User: What are the two sequences?

Model: The target is a peptide deformylase from the Parcubacteria group: MKKILQKENSILRKVAQEVPIKEIGSAKIKKIIKEMTEALANEPEGVALAAPQIGYGLRLFIVAKHKLSQEENPLAGGEFLIFINPKILKTSQKKVFLKEGCLSLTGIYKEIWRKEKALIEAYDENGKKFRRGASGLLAEIIQHEVDHLNGILFIDKK

The starting binder is a nanobody, numbered sequentially along its chain: QVQLQESGGGLVQPGGSLRLSCAASGRTYYILRMSWFRQAPGKEREFVATAGRSGGSTFYADSVQGRFTVSRDNAKNTVYLQMNSLKPEDTAVYYCAILILGPSFALPEYWGQGTQVTVSS

Predicted structure:
């Protein structure tokens, strides 16, 4: 099982690379997703995980579905939401001031500003493109995890 | 951000009952655990009971097993402690604690101010 890398690891400061569309659904990408889901499932207090956090410089993050509200949690699919090549298309003007922690910054917490809502576009594990509006915890997750893919940690935020 | 409001404490005779409640408000999207602790004068704070998200995920300290029942109402973000067959040794300040999830990982526990329970003959 892959270990979750901490803030000192340089991969967390790099801009992750897109997964080539033709490789989505490949054995290689399925293996990486499986390693990510195992790592996240081994963390009872963990909610979401970006690929760089286990050493893969790829634009991929996952979310534990059962930790979302019913309204945020789609009924179909497996135990995880999977976002490949995610792009935030727009966010609300309204911001909220929220405390955050992170699997890669053990024992560190900071209150930061996040946009209240977000619209994200991504590919699922089968290579199907989708768009999803989010608010609440899922909107925070989307912004937090996309930041990871851009080498940005929550401690960098105001 | 998150506020806890405890109620239901008071003075009661041995053998009596009290029901404590603790309502969480503010940013409480997913509360992983809601727990009760207590601290008697001159003693360290001790665990009493905890309720996980599902109704079947309850745990109790040995000293209260069978007498106290913890429950939660997820729609109201409220945890309850039904205390029956109260004894003088149950006299303490009772604290509510909750663990909520952030976007990547859980946040530090939030604690209430406490409510006094006094059991005296």
């Amino acid at each position: 099982m892959k270990k979750i890398l901490q803030k000192e690891n340089s991969i967390l400061r790099k801009v992750a690379q897109e997964v080539p569309i033709k490789e989505i659904g490949s054995a290689k990408i399925k293996k990486i997703i499986k390693e990510m889901t195992e790592a996240l499932a081994n963390e009872p207090e963990g909610v979401a995980l970006a690929a760089p956090q286990i050493g893969y410089g790829l634009r991929l993050f996952i979310v534990a579905k059962h930790k979302l509200s019913q309204e945020e949690n789609p009924l179909a699919g497996g135990e995880f939401l999977i976002f490949i090549n995610p792009k935030i298309l727009k966010t609300s003007q309204k911001k909220v001031f929220l405390k955050e922690g992170c699997l890669s910054l053990t024992g560190i917490y900071k209150e930061i500003w996040r946009k209240e809502k977000a619209l994200i576009e991504a590919y699922d594990e089968n290579g199907k493109k989708f768009r999803r509006g989010a608010s609440g915890l899922l909107a925070e997750i989307i912004q937090h995890e996309v930041d990871h893919l851009n080498g940005i940690l929550f401690i960098d935020k105001k | 951000q998150v506020q806890l409001q405890e109620s239901g404490g008071g003075l009661v005779q041995p053998g009596g009952s009290l029901r404590l409640s603790c309502a969480a408000s503010g940013r409480t999207y997913y509360i992983l655990r809601m727990s009760w602790f207590r601290q008697a004068p001159g003693k360290e704070r001790e665990f009493v009971a905890t309720a996980g998200r599902s109704g079947g995920s309850t745990f109790y300290a040995d000293s209260v097993q069978g007498r106290f029942t913890v429950s939660r109402d997820n729609a109201k973000n409220t945890v309850y402690l039904q205390m029956n067959s109260l004894k003088p040794e149950d006299t303490a300040v009772y604290y509510c604690a909750i663990l909520i999830l952030g976007p990547s990982f859980a946040l530090p526990e939030y604690w209430g101010q406490g409510t006094q329970v006094t059991v005296s003959s």

User: Where does it sit?

Model: Its CDR3 loop reaches into a pocket lined by target Val47, Cys102, Leu103 and His144, with Glu45 at the edge. CDR1 lies against target Lys67, Leu98 and Leu137. All structures and binding effects here are computed, not measured. Each round alters the parent sequence, meaning the best nanobody so far.

User: How is binding affected by Phe105Trp, in CDR3?

Model: Very negatively, the predictions say. Phe105 rests against target Glu45, Cys102 and Leu103, whereas the tryptophan variant has no reliable pose. The larger ring may not fit, and the parent stays.

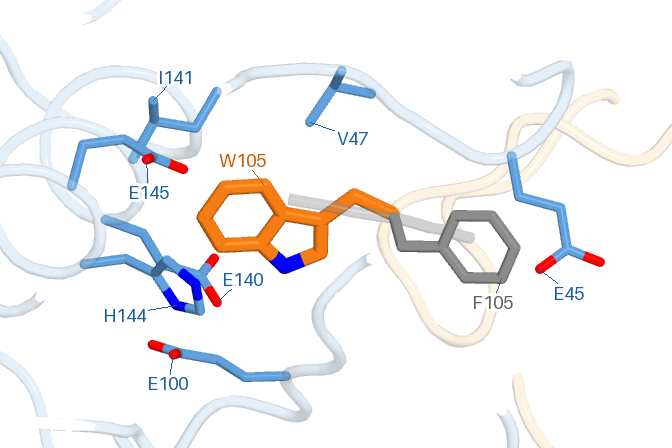
Phe105Trp near target Glu45, Val47 and His144, with the old side chain gray, the new one orange and target residues blue. Here and below, any dashes link polar atoms that lie close in one sampled model; a bond that most other predictions lack is treated as absent in the text.

User: Can a Phe105Gly variant out-bind the parent sequence?

Model: No, it's a predicted tie, so Phe105 stays. Glycine only grazes target Glu45, Gly46 and Val47. Meanwhile binder Tyr30 gains contacts with target Leu68 and Leu137, which may offset the missing ring.

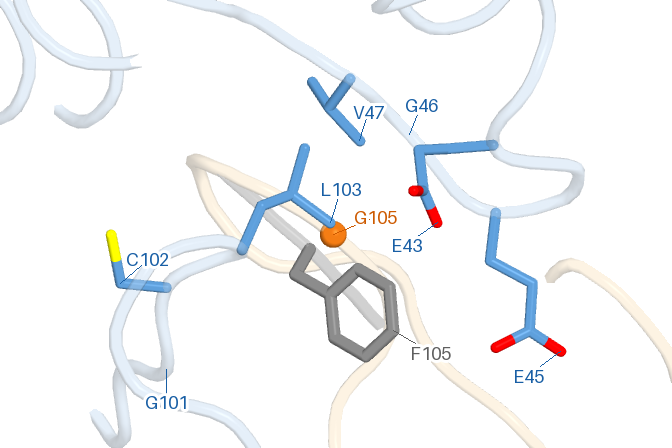
Phe105Gly beside target Glu45, Cys102 and Leu103.

User: Does Tyr30Val, in CDR1, weaken or strengthen binding?

Model: It strengthens predicted binding and is carried forward. Tyrosine leans on target Lys67, while valine meets the hydrophobic Leu137. Binder Ile31 and Arg53 gain hydrogen bonds to target Gln70 and the His66 backbone, respectively. A compact side chain probably lets these loops settle closer.

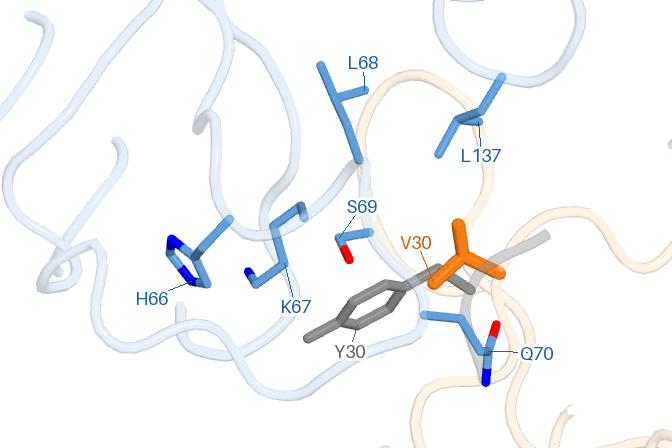
Tyr30Val among target Lys67, Gln70 and Leu137.

User: What do Arg27Tyr, Val30Met and Pro108Tyr together do to binding?

Model: They lower it sharply in the model and are dropped. The original residues touch target Leu98, Leu137 and Tyr109, respectively. With no dependable pose for the variant, the blame can't be divided.

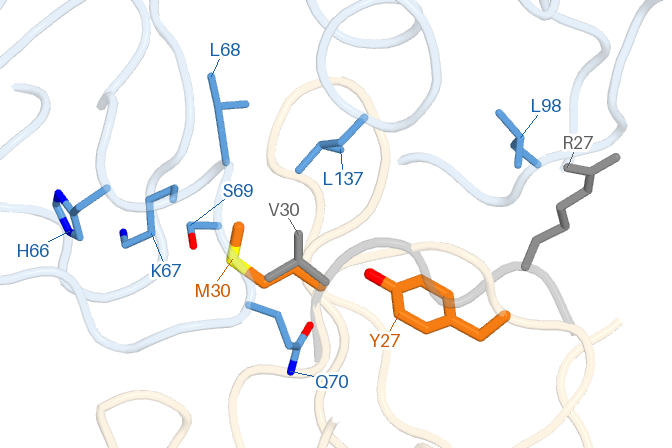
Val30Met and Arg27Tyr laid onto the parent's pose, near target Leu98 and Leu137.

User: Can Ala106Thr, in CDR3, beat the parent?

Model: No, it's predicted to fall far short. Threonine keeps alanine's backbone hydrogen bond to target Glu45 and adds another, but binder Arg33 loses its salt bridge to that glutamate. These contacts don't clearly explain so large a drop.

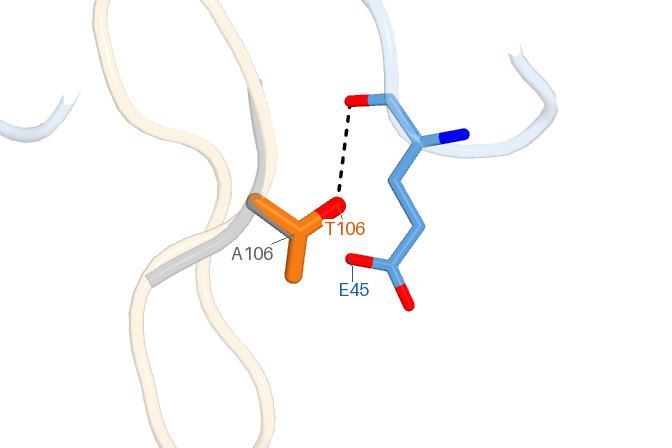
Ala106Thr beside target Glu45.

User: Do Tyr29Phe, Ile31Thr and Tyr110Ala weaken or strengthen binding?

Model: They weaken computed binding greatly. In the parent, which stays, Tyr29 covers target Leu98, Gly136 and Leu137, Ile31's backbone bonds to target Gln70, and Tyr110 brushes target Lys99. The variant can't be placed with confidence, leaving the cause open.

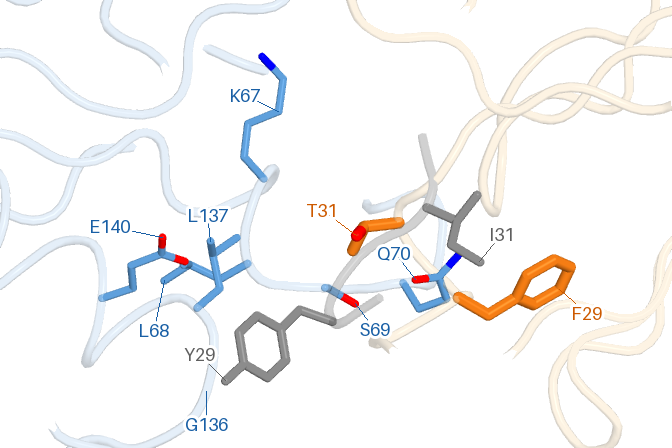
Tyr29Phe and Ile31Thr laid onto the parent's pose, near target Gln70, Gly136 and Leu137.

User: How does binding respond to Val30Gln, Arg33Tyr and Pro103His?

Model: Very poorly, by prediction, so none is kept. No trustworthy pose emerges. The set makes position 30 polar, removes the charge pairing with target Glu45, and replaces a proline nestled against target Glu100, Glu140, Ile141 and His144. Any of these could matter.

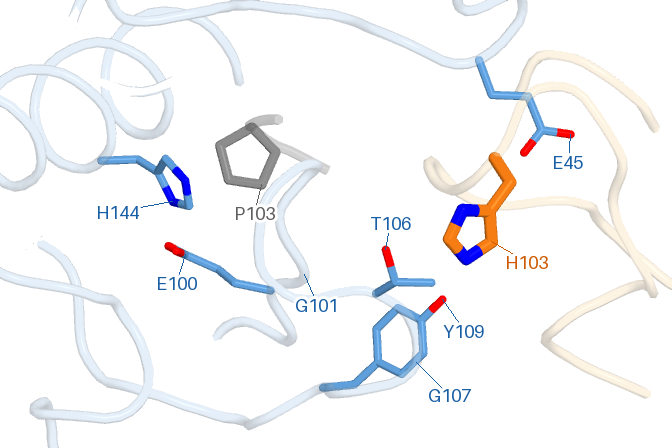
Pro103His laid onto the parent's pose, near target Glu100, Tyr109 and His144.

User: Can a variant with Ser54Arg, Gly102Gln and Pro108Leu out-bind the parent?

Model: No, it's expected to trail badly, and its pose is uncertain. Binder Ser54 hydrogen-bonds to target Glu72, Gly102 skims target Val47 and Leu137, and Pro108 meets target Tyr109. Losing both a glycine and a proline might reshape CDR3.

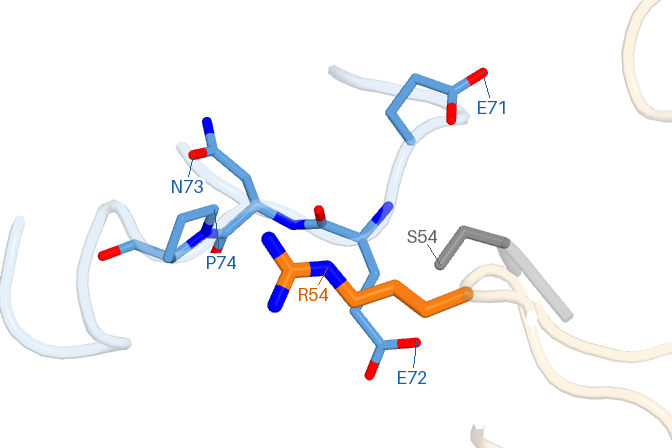
Ser54Arg laid onto the parent's pose, near target Glu71 and Glu72.

User: Do Val30Ile, Gly55Arg and Tyr110Trp weaken or strengthen the interaction?

Model: They strengthen it in the model, and all join the parent sequence. Isoleucine keeps target Leu137 and also reaches Leu68, Ser69 and Gln70. Tryptophan lies against target Lys99, which tyrosine hardly reaches, while position 55 makes no lasting contact either way. Fuller packing is a plausible reason, though no substitution is isolated.

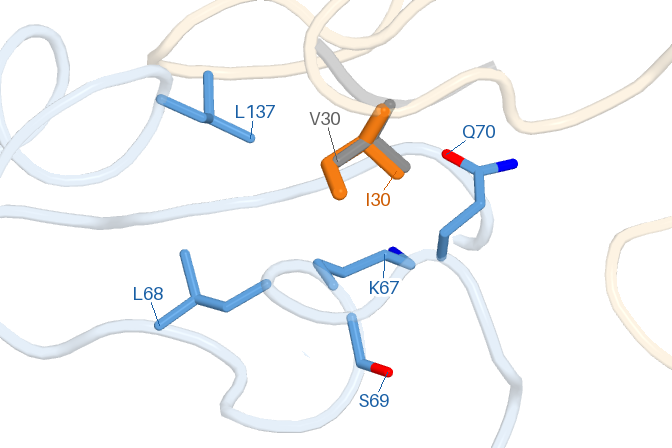
Val30Ile among target Leu68, Ser69, Gln70 and Leu137.

User: How is binding affected by Arg53Tyr, Leu101Ile and Pro108Phe?

Model: The predicted effect is strongly negative, so the parent stands. Binder Arg53 bonds to the backbone of target His66 and Ser69, which tyrosine would struggle to copy. Leu101 touches target Val47, Lys67 and Leu137, and Pro108 touches Tyr109. Without a credible variant pose, the culprit is unknown.

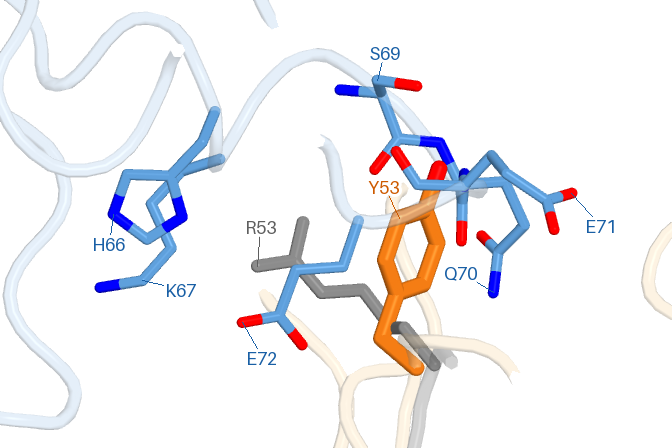
Arg53Tyr laid onto the parent's pose, near target His66, Ser69 and Glu72.

User: Can Tyr29Trp, Leu101Gln and Phe105Tyr outdo the parent?

Model: No, they fall far below it in predicted binding, with no settled pose. Binder Phe105 now sits against target Gly101, Cys102, Leu103 and Tyr109. Enlarging either ring could crowd the interface, and glutamine may suit target Val47 and Leu137 less than leucine does.

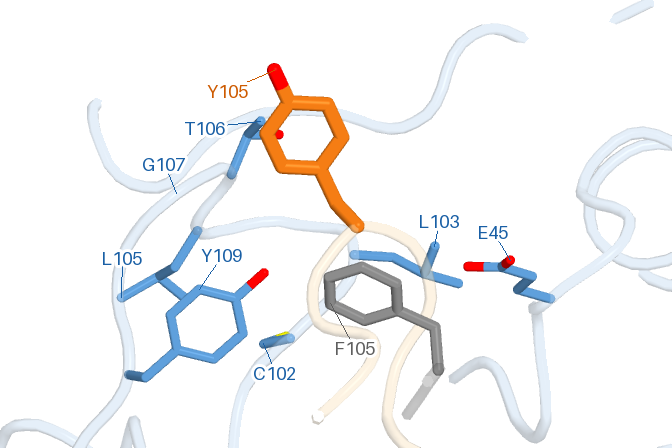
Phe105Tyr laid onto the parent's pose, near target Cys102, Leu103 and Tyr109.

User: Does Arg27Val alone weaken or strengthen binding?

Model: It weakens modelled binding severely, so Arg27 stays. Arginine stretches across target Val96 and Leu98, while valine holds no stable contact. Binder Ile30 also loses target Leu137, and Ile31 its bond to Gln70, suggesting that the long side chain helps position CDR1.

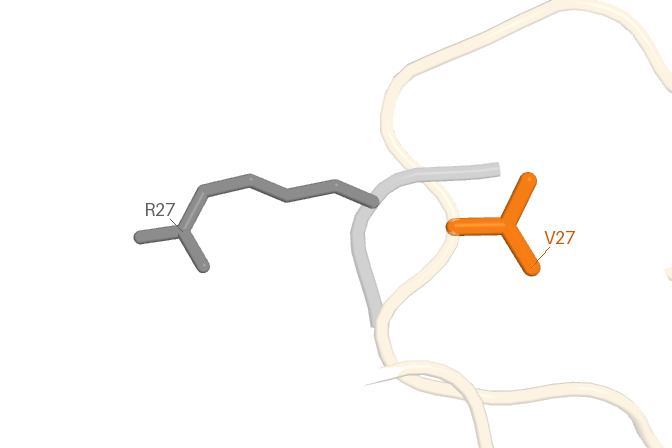
Arg27Val with the old binder laid onto the new pose and no target residue close enough to draw.

User: What happens to binding with Ile30Tyr, Phe105Gly and Leu107Pro?

Model: It's predicted to drop steeply, and they are discarded. No pose is convincing. Tyrosine has already lost to valine at position 30, and proline replaces a leucine touching target Lys99, Glu100 and Tyr109. Gly105 is tolerated alone on an earlier parent, but that needn't hold here.

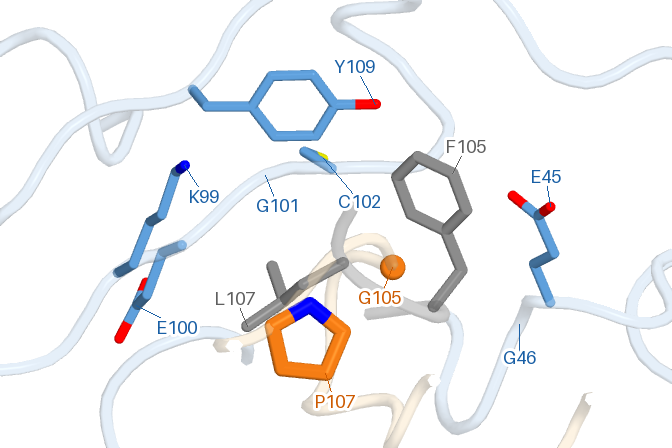
Phe105Gly and Leu107Pro near target Glu100, Cys102 and Tyr109.

User: Can a variant with Leu32Ile, Ser104Glu and Phe105Gly out-bind the parent?

Model: No, the prediction is about level, and the parent stays. Binder Ile32 sits more firmly on target Glu45. Glu104 keeps serine's backbone bond to target Val47, loses the one to Ala48, and adds hydrogen bonds to Gln53, His144 and His148, though it nears the like-charged Glu145. Gly105 gives up the ring's packing, so gains and losses may cancel.

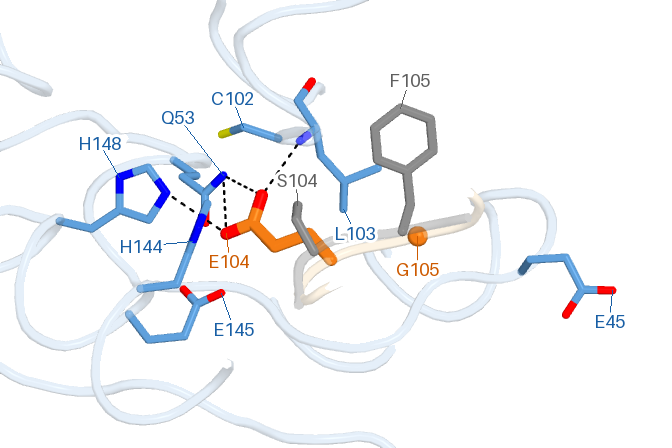
Ser104Glu and Phe105Gly near target Gln53, Cys102, His144 and His148.

User: Do Ser57Arg, Ser104Glu and Ala106Thr weaken or strengthen binding?

Model: They strengthen computed binding and are all carried forward. Binder Glu104 again bonds to target Gln53, His144 and His148, this time with Phe105 retained. Arg57 has no consistent contact. Thr106 touches target Glu45 without alanine's backbone bond, and binder Arg33's salt bridge disappears. Glu104 is the likeliest contributor, since Ala106Thr alone fares badly, but that's an inference.

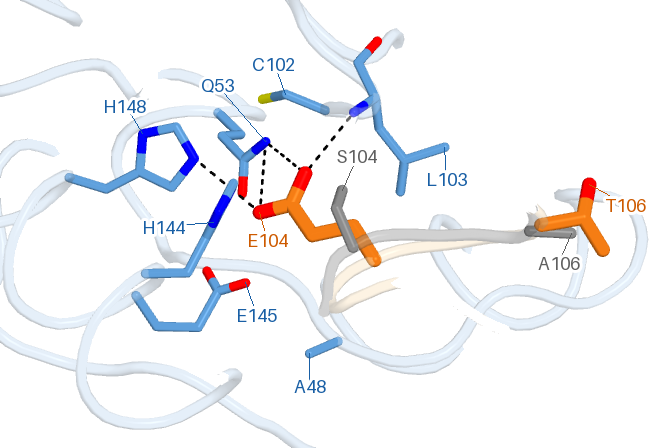
Ser104Glu and Ala106Thr, with target Gln53, His144, Glu145 and His148.

User: How is binding affected by Arg57Ser, Pro103Val and Leu107Pro?

Model: Very negatively in the model, so the parent is retained. Position 57 stays out of contact, and Val103 keeps proline's partners. Pro107 loses target Glu100, binder Tyr29 slips off target Leu98 and Gly136, and binder Arg27 switches its salt bridge from target Glu116 to Glu140. Moving a proline may alter CDR3's shape and shift the whole nanobody.

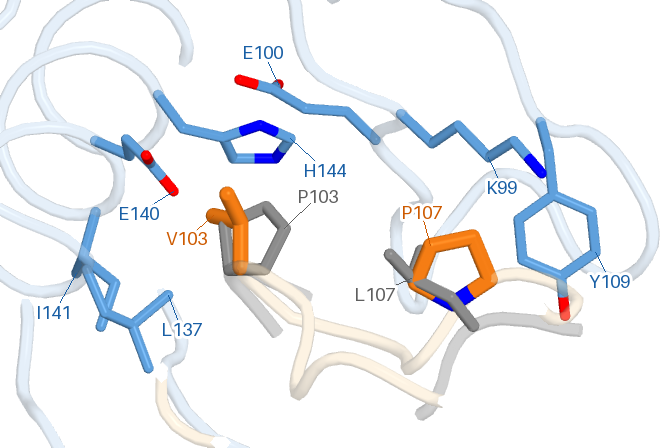
Pro103Val and Leu107Pro near target Glu100, Tyr109 and His144.

User: Which design comes out best?

Model: The one carrying Tyr30Ile, Gly55Arg, Ser57Arg, Ser104Glu, Ala106Thr and Tyr110Trp. It has a confidently modelled interface and far better predicted binding than the start: QVQLQESGGGLVQPGGSLRLSCAASGRTYIILRMSWFRQAPGKEREFVATAGRSRGRTFYADSVQGRFTVSRDNAKNTVYLQMNSLKPEDTAVYYCAILILGPEFTLPEWWGQGTQVTVSS

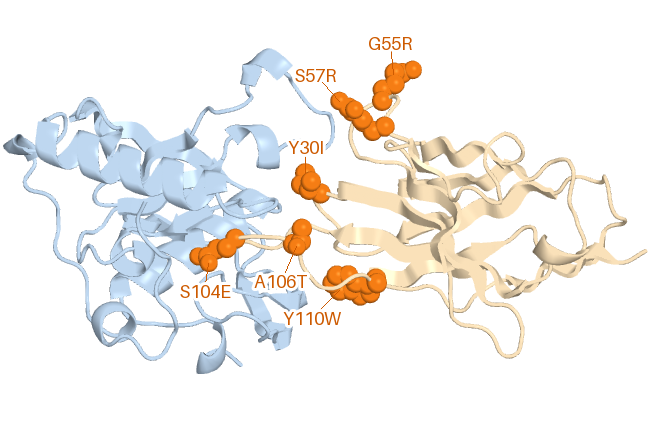
The final complex, with the target pale blue, the binder pale orange and side chains that differ from the start as orange spheres.

User: So what does this target want from a binder?

Model: The predictions favor a CDR3 that fills the pocket, with binder Glu104 bonding to target Gln53, His144 and His148, flanked by Pro103 and Phe105. Hydrophobic Leu101 meets target Val47 and Leu137, while Leu107, Pro108 and Trp110 cover the patch around target Lys99 and Tyr109. Most of these preferences rest on combined substitutions.

In CDR1, they favor the long Arg27 and aromatic Tyr29 over target Leu98, and a branched aliphatic residue at 30 against target Leu137. In CDR2, Arg53 supplies hydrogen bonds to the target backbone at His66, Ser69 and Gln70.

They argue against valine at 27, tyrosine at 30, tryptophan at 105 and Ala106Thr on its own. Every variant replacing Pro103, Leu107 or Pro108 also fares much worse, though always alongside other substitutions.